# Shaping a minibinder against an FMN-binding domain

An arginine on a short helix stood in the middle of this binding site, offering both a positive charge and a long stem to pack against. It belonged to our target, an FMN-binding domain-containing protein from Chloroflexota.

The target sequence was: MTTTPDATTTLGALYKDGSYTGSVADAHWGNVQVKVVIQNGKITDVSFLQYPNERSRSVMINEYADPQLSSEAIQAQSANVDIVTGATDTSEAFMQSLADALSQAKG

The starting minibinder, 82 residues long, was: NKLIKKFEKKYKVPEIALYIIFNPPEDEPLDDDDEFLRDFLPYTEKQVDEIFDDIEKSVKDSKKVLKNAKQVKKLIKKLLAQ

A model of the two together, with the target as the first chain:
Amino acid sequence: MTTTPDATTTLGALYKDGSYTGSVADAHWGNVQVKVVIQNGKITDVSFLQYPNERSRSVMINEYADPQLSSEAIQAQSANVDIVTGATDTSEAFMQSLADALSQAKG
Amino acid sequence: NKLIKKFEKKYKVPEIALYIIFNPPEDEPLDDDDEFLRDFLPYTEKQVDEIFDDIEKSVKDSKKVLKNAKQVKKLIKKLLAQ
């Protein structure tokens, strides 16, 4: 591989453009699996392909937590987000699945 | 909604835990491994008693919600005793 001279000195592109599916992570009452979309070197979307949804309380927890986790990951441009209080299992599984997806994008 | 914000502000209990307490799903028994119960780990048994006394007074006219609050308190005290 050869390096081409670049007119810009901006170090903003952390990820290669594409869509990446993270690992399936155990959230105790079900699984979490995320898909991340990278556009122009940045996370533009984080969506849940799986989340715990067999119990009504699991649905309630994930309806509350999942949008917050996705938003925080996009804002942070990383899998290093805060636990959503009350949704520890989902939050930890989210970070695991997203970290795997982002590792694929860092190629 | 007003009730949830009152308790969140007064006792710093997370919104989702309060939402589950005030909105019990139909025909879904509580599980002692439900993750929202762990939100009460920082509290003493005396503090849990205080919080739930206040909750029970606030929901005394709803048999379903009152019954759920009493069951949640019981599970939390069991968790704290471990």

All structures and outcomes here were computed, so experiments might tell a different story.

That arginine was target Arg57, and an acidic binder loop met it with Glu28 and Asp34. The binder's second helix covered target Met60, Ile61 and Tyr64, while its third faced the target's stretch from Gly86 to Asp89. Each round made replacements in the current lead, the best design up to that point.

## Round 1: L30M+R38K

Consider L30M+R38K, which was predicted to worsen binding. Binder Leu30, in the loop, had rested on target Arg57, and binder Arg38, in the third helix, had formed a salt bridge with target Asp89. The variant could not be placed reliably, leaving the cause unclear. The starting design stayed.

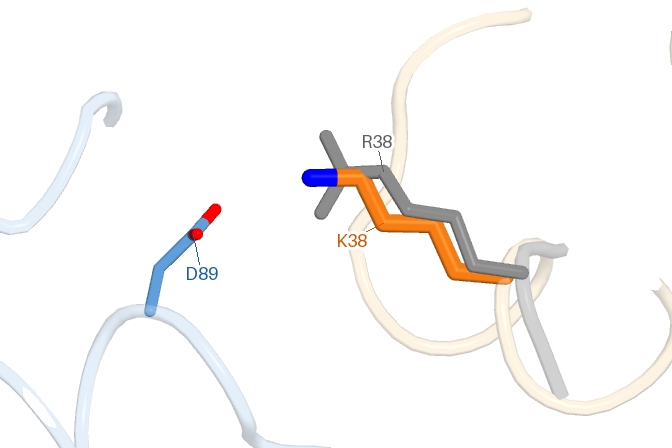
Binder R38K is shown near target Asp89, with the old side chain gray, the new one orange and the target blue. Only one of the repeated predictions is pictured each time, with dashes for its possible hydrogen bonds; only those that persist from model to model count as bonds in the text.

## Round 2: E8H+I20L

Relative to the current lead, E8H+I20L strengthened the modelled association. Position 8, in the first helix, made no lasting target contact before or after. In the second helix, Leu20 touched target Arg57, Met60 and Ile61, just as isoleucine had. Leucine's different branching may have suited that largely nonpolar surface. Elsewhere, binder Glu28 gained a salt bridge to target Arg55, while binder Asp34 lost its bridge to target Arg57. Both replacements were kept.

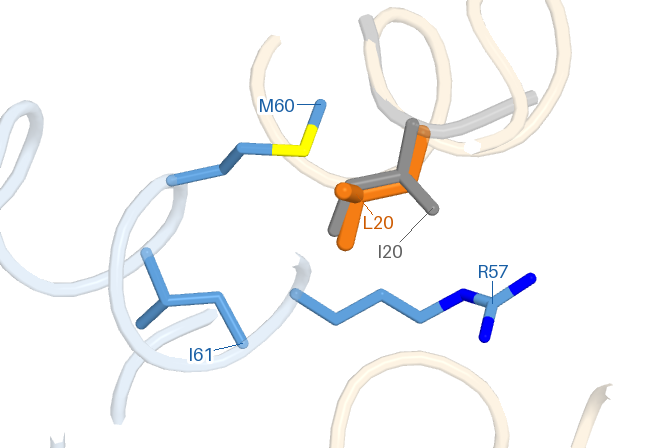
Binder I20L is shown with target Arg57, Met60 and Ile61.

## Round 3: I16F+D32E

When I16F+D32E was made, predicted binding went up. Binder Phe16, in the second helix, met the same target residues as isoleucine: Ile61, Tyr64 and Gly86. An aromatic ring plausibly covered that patch more fully, whereas loop position 32 still had no steady partner. Binder Asp34 regained its bridge to target Arg57, although binder Leu20 lost some packing. Both replacements went forward.

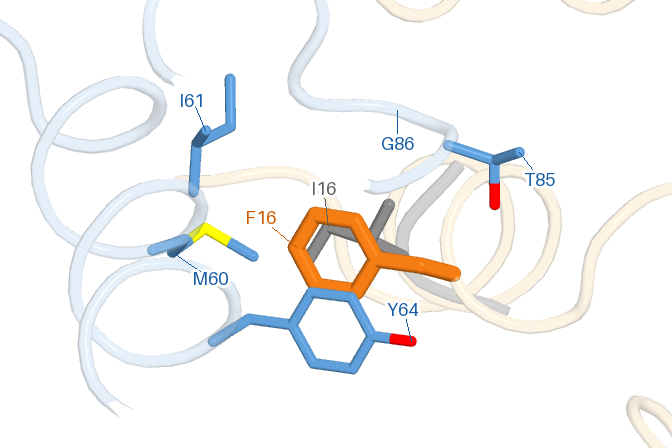
Binder I16F is shown with target Met60, Ile61, Tyr64 and Gly86.

## Round 4: L30I+N68Q

The L30I+N68Q variant was predicted to be better able to bind. Loop residue 30 only grazed target Arg57 in either form. In the binder's fifth helix, however, Gln68 hydrogen-bonded to that arginine, which asparagine had scarcely reached. Glutamine's extra methylene probably supplied the reach, though its contribution was not tested alone. This became the current lead.

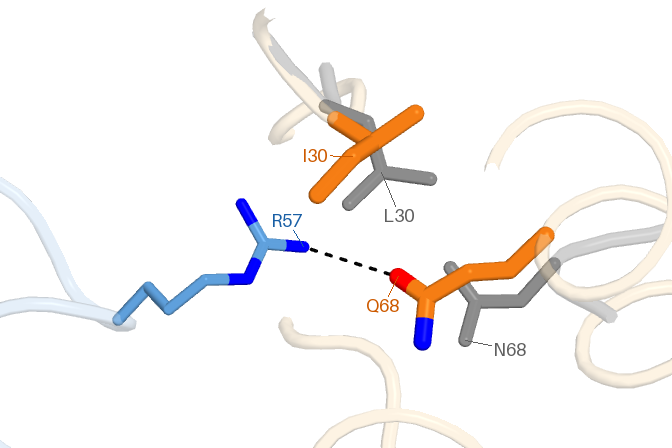
Binder N68Q and L30I are shown with target Arg57.

## Round 5: D31I+D34N

The computed effect of D31I+D34N was much weaker binding. In the binder loop, Asp31 had leaned on target Trp29, and Asp34 had paired with target Arg55 and Arg57. No trustworthy complex emerged, perhaps because the loop lost negative charge opposite those arginines. Neither replacement was kept.

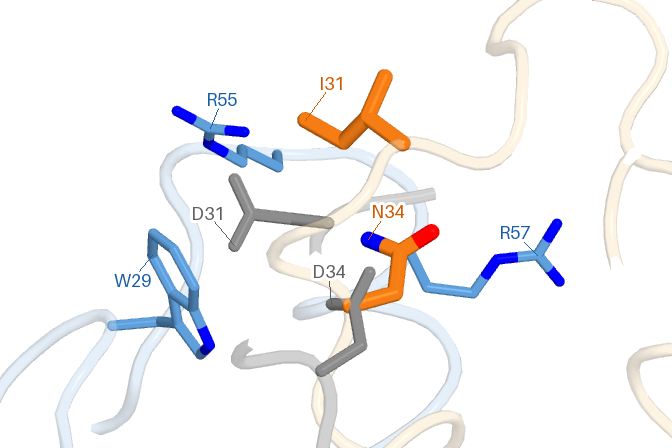
Binder D34N and D31I are shown with target Trp29, Arg55 and Arg57.

## Round 6: L20F+F36P

The L20F+F36P variant was expected to bind more weakly than the current lead. Binder Phe20 kept target Met60 but traded target Ile61 for Arg57. Binder Pro36 retained phenylalanine's contact with target Gly86 and added target Ile61. The contacts alone did not explain the decline, though proline may have strained the third helix. The pair was dropped.

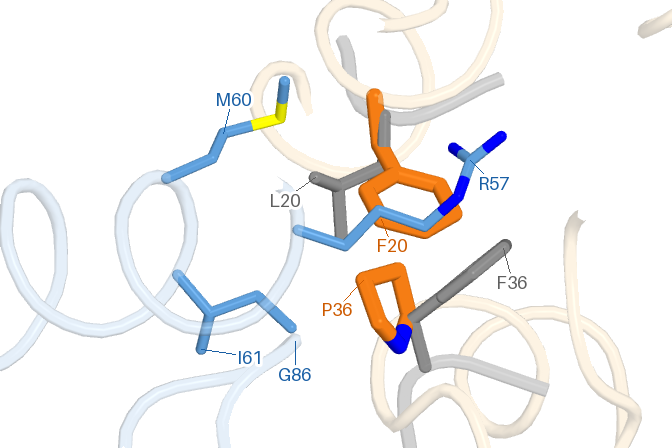
Binder L20F and F36P are shown with target Arg57, Met60, Ile61 and Gly86.

## Round 7: P25V+E50K

Consider P25V+E50K, which improved predicted binding. The binder's loop residue Pro25 had touched target Ser56, Arg57 and Met60, whereas valine touched only the arginine. Position 50, in the fourth helix, stayed out of steady contact. Binder Ile30 now settled against target Arg57, and binder Arg38 hydrogen-bonded to target Thr88. Removing proline may have let the loop adjust, but other contacts disappeared, so the explanation remained uncertain. Both replacements joined the current lead.

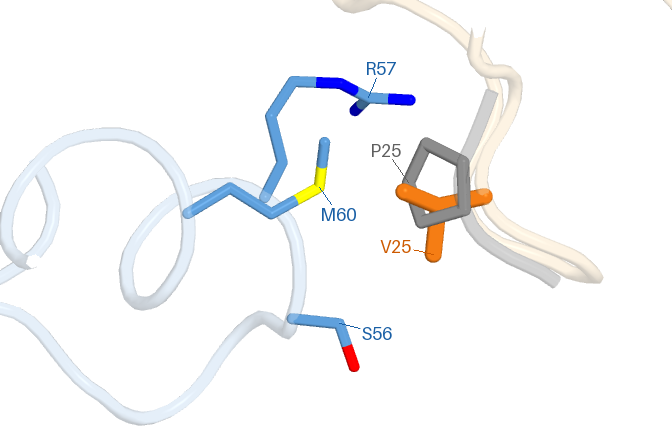
Binder P25V is shown with target Ser56, Arg57 and Met60.

## Round 8: N23H+E35V

Relative to the current lead, N23H+E35V greatly weakened the predicted association. Binder Asn23, in the loop, had merely brushed target Met60. Binder Glu35, in the third helix, had hydrogen-bonded to the backbone of target Thr88, Asp89 and Thr90. Backbone NH groups at the start of a helix welcome a carboxylate, which may have outweighed repulsion from target Asp89. Valine's side chain could offer no such bonds. The variant found no convincing placement and was dropped.

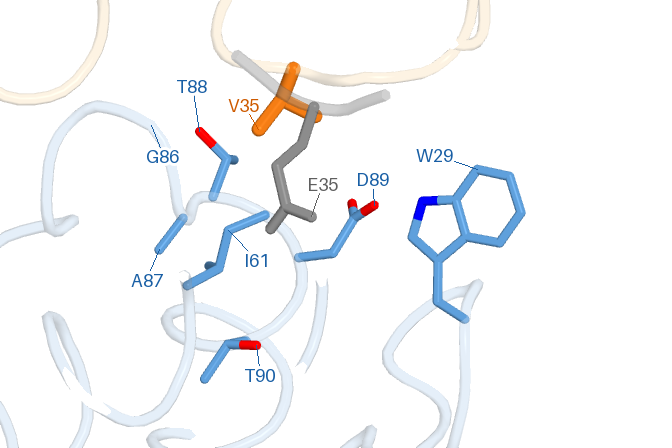
Binder E35V is shown with target Ile61 and Gly86 through Thr90.

## Round 9: F16V+F36L

When F16V+F36L was made, modelled binding fell sharply. Binder Val16 still reached target Tyr64 and Gly86 but lost target Ile61. Binder Leu36 gave up phenylalanine's contact with target Gly86. Both side chains remained hydrophobic, which suggested that size and shape mattered too. The current lead kept its rings.

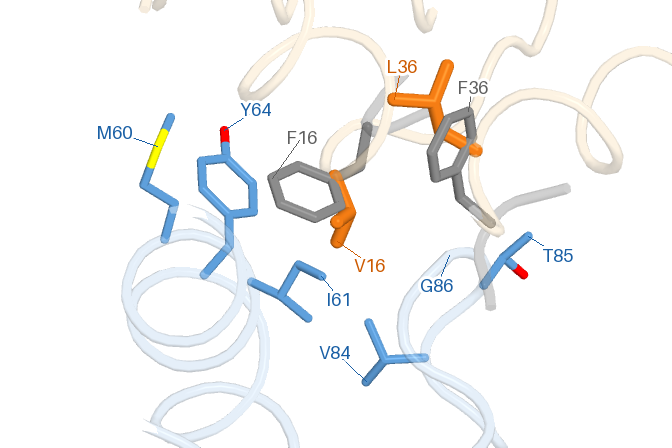
Binder F16V and F36L are shown with target Ile61, Tyr64 and Gly86.

## Round 10: F16N+I30D

The F16N+I30D variant was predicted to be far less able to bind. Binder Phe16 had covered target Ile61 and Tyr64, and binder Ile30 had lain against target Arg57. With no dependable structure, one could only infer that a small amide suited the hydrophobic patch poorly and that another acid near the arginine did not compensate. Both were discarded.

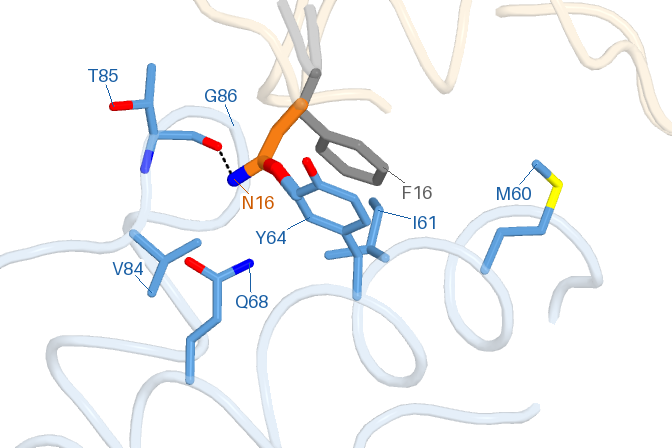
Binder F16N is shown with target Met60, Ile61, Tyr64 and Gly86.

## Round 11: L20E+E28R

The predicted effect of L20E+E28R was much weaker binding. Binder Leu20 had packed against target Ile61, while binder Glu28 had hydrogen-bonded to the backbone of target Ser56 and Arg57. One replacement put charge at a nonpolar contact, and the other put a positive side chain beside the target's arginines. Either could explain why no reliable arrangement appeared. The current lead stood.

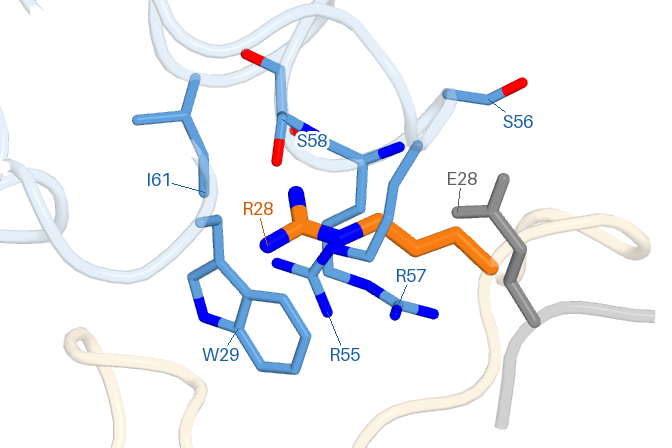
Binder E28R, laid onto the earlier design's pose, is shown with target Arg55, Ser56 and Arg57.

## Round 12: E35D+D39A

The E35D+D39A variant was expected to bind far more weakly than the current lead. Binder Asp35 bonded to the backbone of target Ala87, Thr88 and Asp89, but no longer reached target Thr90 or Ile61. A turn along the same binder helix, Ala39 lost aspartate's hydrogen bond to the backbone of target Gly86. Shorter reach, the missing carboxylate or both may have been responsible. Neither went forward.

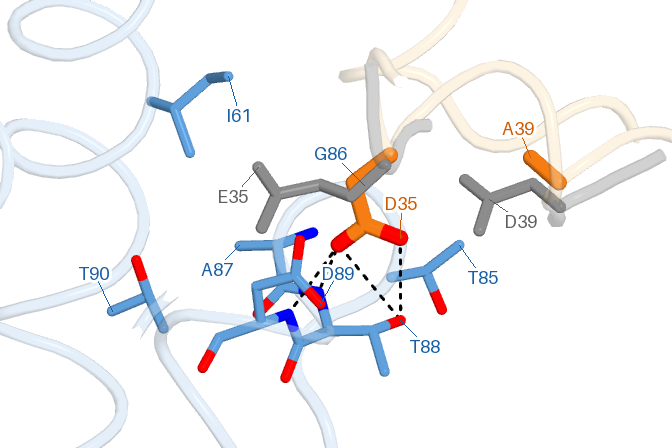
Binder E35D and D39A are shown with target Ile61 and Thr85 through Thr90.

## Round 13: L20V+R38Q

Consider L20V+R38Q, which greatly worsened computed binding. Binder Val20 lost target Ile61 and only skimmed target Arg57 and Met60. Binder Gln38 lost both arginine's salt bridge to target Asp89 and its hydrogen bond to target Thr88. Valine seemed too short, and glutamine lacked the charge. The pair was set aside.

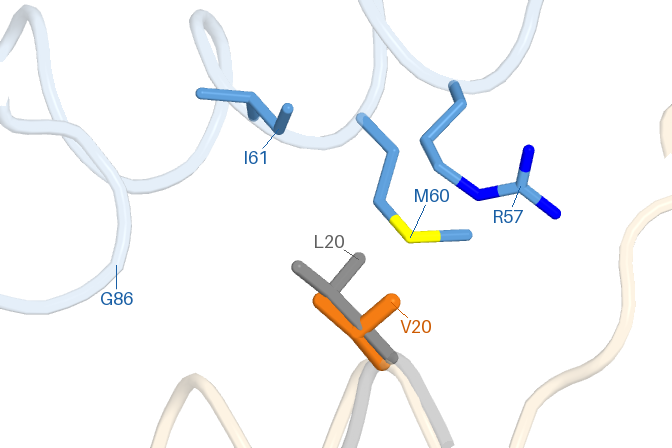
Binder L20V is shown with target Arg57, Met60, Ile61 and Gly86.

## Round 14: P14Y+L20W

Relative to the current lead, P14Y+L20W severely weakened the modelled association. Binder Tyr14 touched target Thr85, as the loop proline had, and binder Trp20 spread beyond target Ile61 onto Arg57 and Met60. Yet binder Ile30 and Phe36 lost their packing, and binder Glu35 lost its bond to target Thr90. The added bulk may have displaced them. Neither replacement stayed.

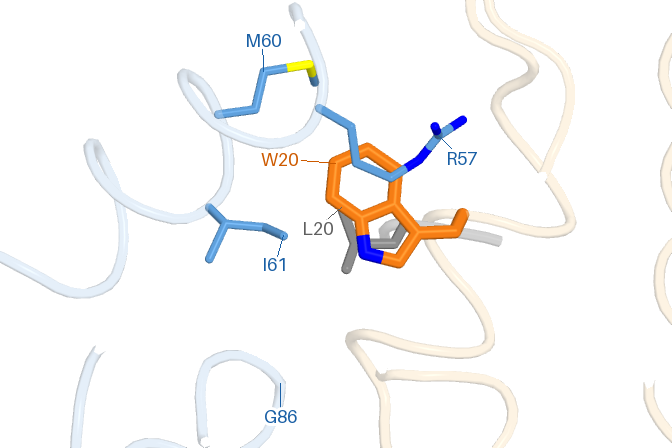
Binder L20W is shown with target Arg57, Met60, Ile61 and Gly86.

## Round 15: P14S+D34E

When P14S+D34E was made, predicted binding dropped steeply. Binder Ser14 kept only a faint contact with target Thr85, while binder Glu34 preserved the salt bridges to target Arg55 and Arg57. Binder Ile30 lost its packing, and binder Arg38 its bond to target Thr88. These modest shifts did not fully explain so large a loss. The current lead was unchanged.

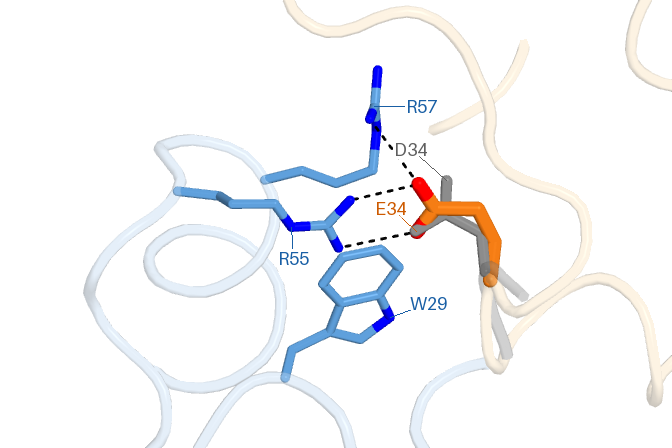
Binder D34E is shown with target Trp29, Arg55 and Arg57.

## Round 16: E28D+D34G

The E28D+D34G variant was computed to be much less able to bind. Binder Asp28 gained salt bridges to target Arg55 and Arg57 but lost the bond to the backbone of target Ser56. Binder Gly34 abandoned both arginines and may have loosened the loop. The new salt bridges apparently could not make up for those losses, and the pair was dropped.

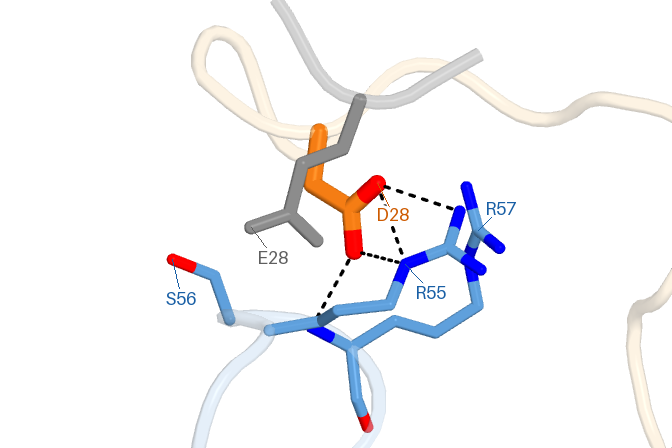
Binder E28D is shown with target Arg55, Ser56 and Arg57.

## Round 17: P29N+F36L

The expected effect of P29N+F36L was far weaker binding. The binder's loop residue 29 hardly met target Arg57 before or after, while Leu36 again lost contact with target Gly86. The salt bridge to target Arg57 shifted from binder Asp34 to Glu28, hinting that proline had helped organize the loop. Neither replacement was retained.

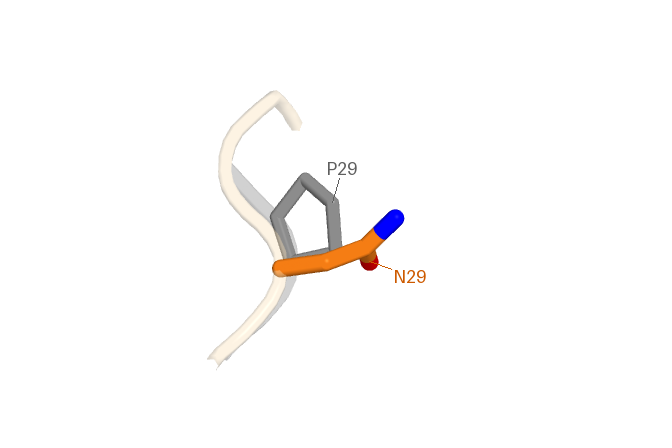
Binder P29N is shown with no target residue close enough to draw.

## Round 18: E35P+R38K

The E35P+R38K variant was predicted to bind much more weakly than the current lead. Binder Glu35 and Arg38 had together engaged the target around Thr88 and Asp89. Proline removed the backbone-binding carboxylate, and lysine kept the charge without arginine's broad hydrogen-bonding group. No credible complex was available to show which mattered more, and both were rejected.

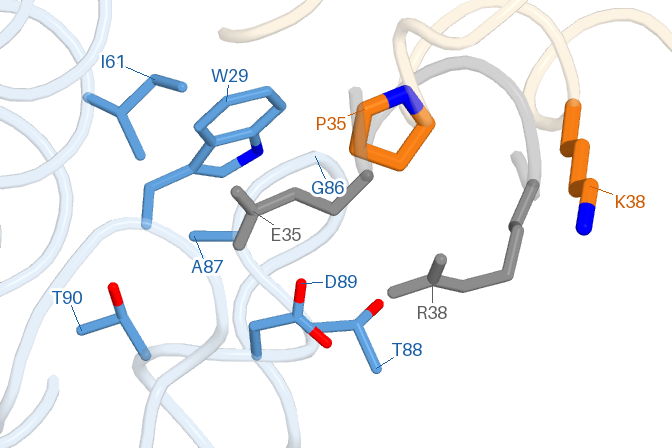
Binder E35P and R38K are shown with target Ile61 and Gly86 through Thr90.

## Round 19: F16A+F36L

Consider F16A+F36L, which made predicted binding far worse. Binder Phe16 had covered target Ile61, Tyr64 and Gly86, with binder Phe36 also meeting that glycine. Alanine's methyl group probably left much of this surface bare, although the variant's placement was too uncertain to tell. The current lead remained.

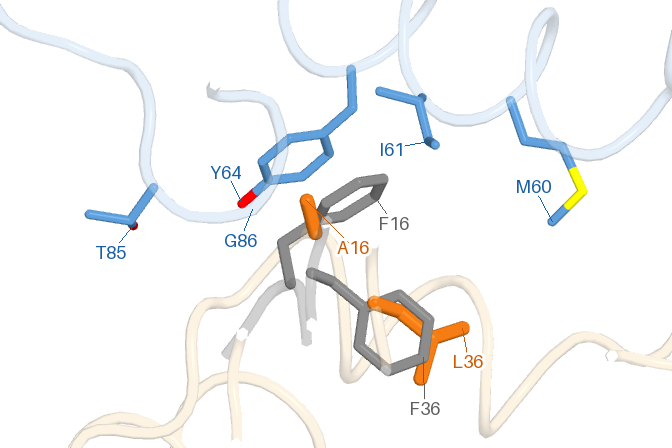
Binder F16A and F36L are shown with target Ile61, Tyr64 and Gly86.

## The resulting design

The best design came from round 7 and carried E8H+I16F+I20L+P25V+L30I+D32E+E50K+N68Q. Its predicted binding was far better than the starting design's, and its interface was modelled with confidence.

Its sequence was: NKLIKKFHKKYKVPEFALYLIFNPVEDEPIDEDDEFLRDFLPYTEKQVDKIFDDIEKSVKDSKKVLKQAKQVKKLIKKLLAQ

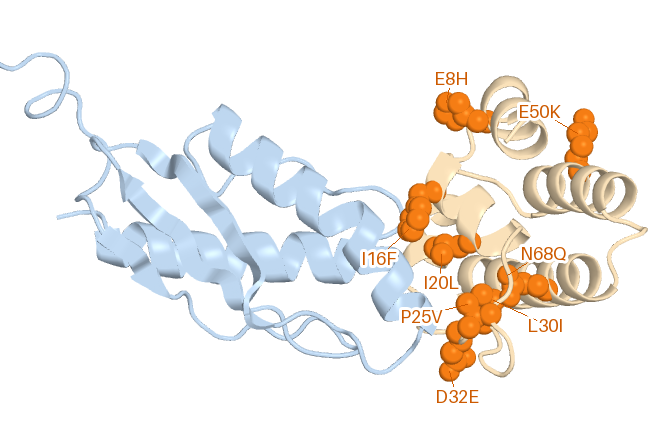
The final complex is shown with the target pale blue, the binder pale orange and the side chains that differ from the start as orange spheres.

## What this target wanted

Because replacements always came in pairs, preferences at single positions remained inferences. Over the target's hydrophobic patch, the predictions favored phenylalanine at binder position 16, against target Ile61 and Tyr64, and at binder position 36, against target Gly86. At binder position 20 they favored leucine over smaller, aromatic or charged alternatives.

Around target Arg55 and Arg57, they favored an acidic binder loop, with Glu28 reaching the backbone and Asp34 pairing with the charges. Binder Val25 and Ile30 supplied nonpolar packing, and binder Gln68 offered a longer polar reach. Along target Gly86 to Thr90, they favored binder Glu35 and Asp39 as backbone hydrogen-bond acceptors, with binder Arg38 opposite target Asp89.

The predictions argued against shrinking the binder's interface phenylalanines, replacing its Pro14, Pro29 or Arg38, putting proline in its third helix, or removing its interface acids. Even swaps between aspartate and glutamate at binder positions 28, 34 and 35 appeared only in variants predicted to bind far worse, suggesting that this target wanted each charge on a side chain of a particular length.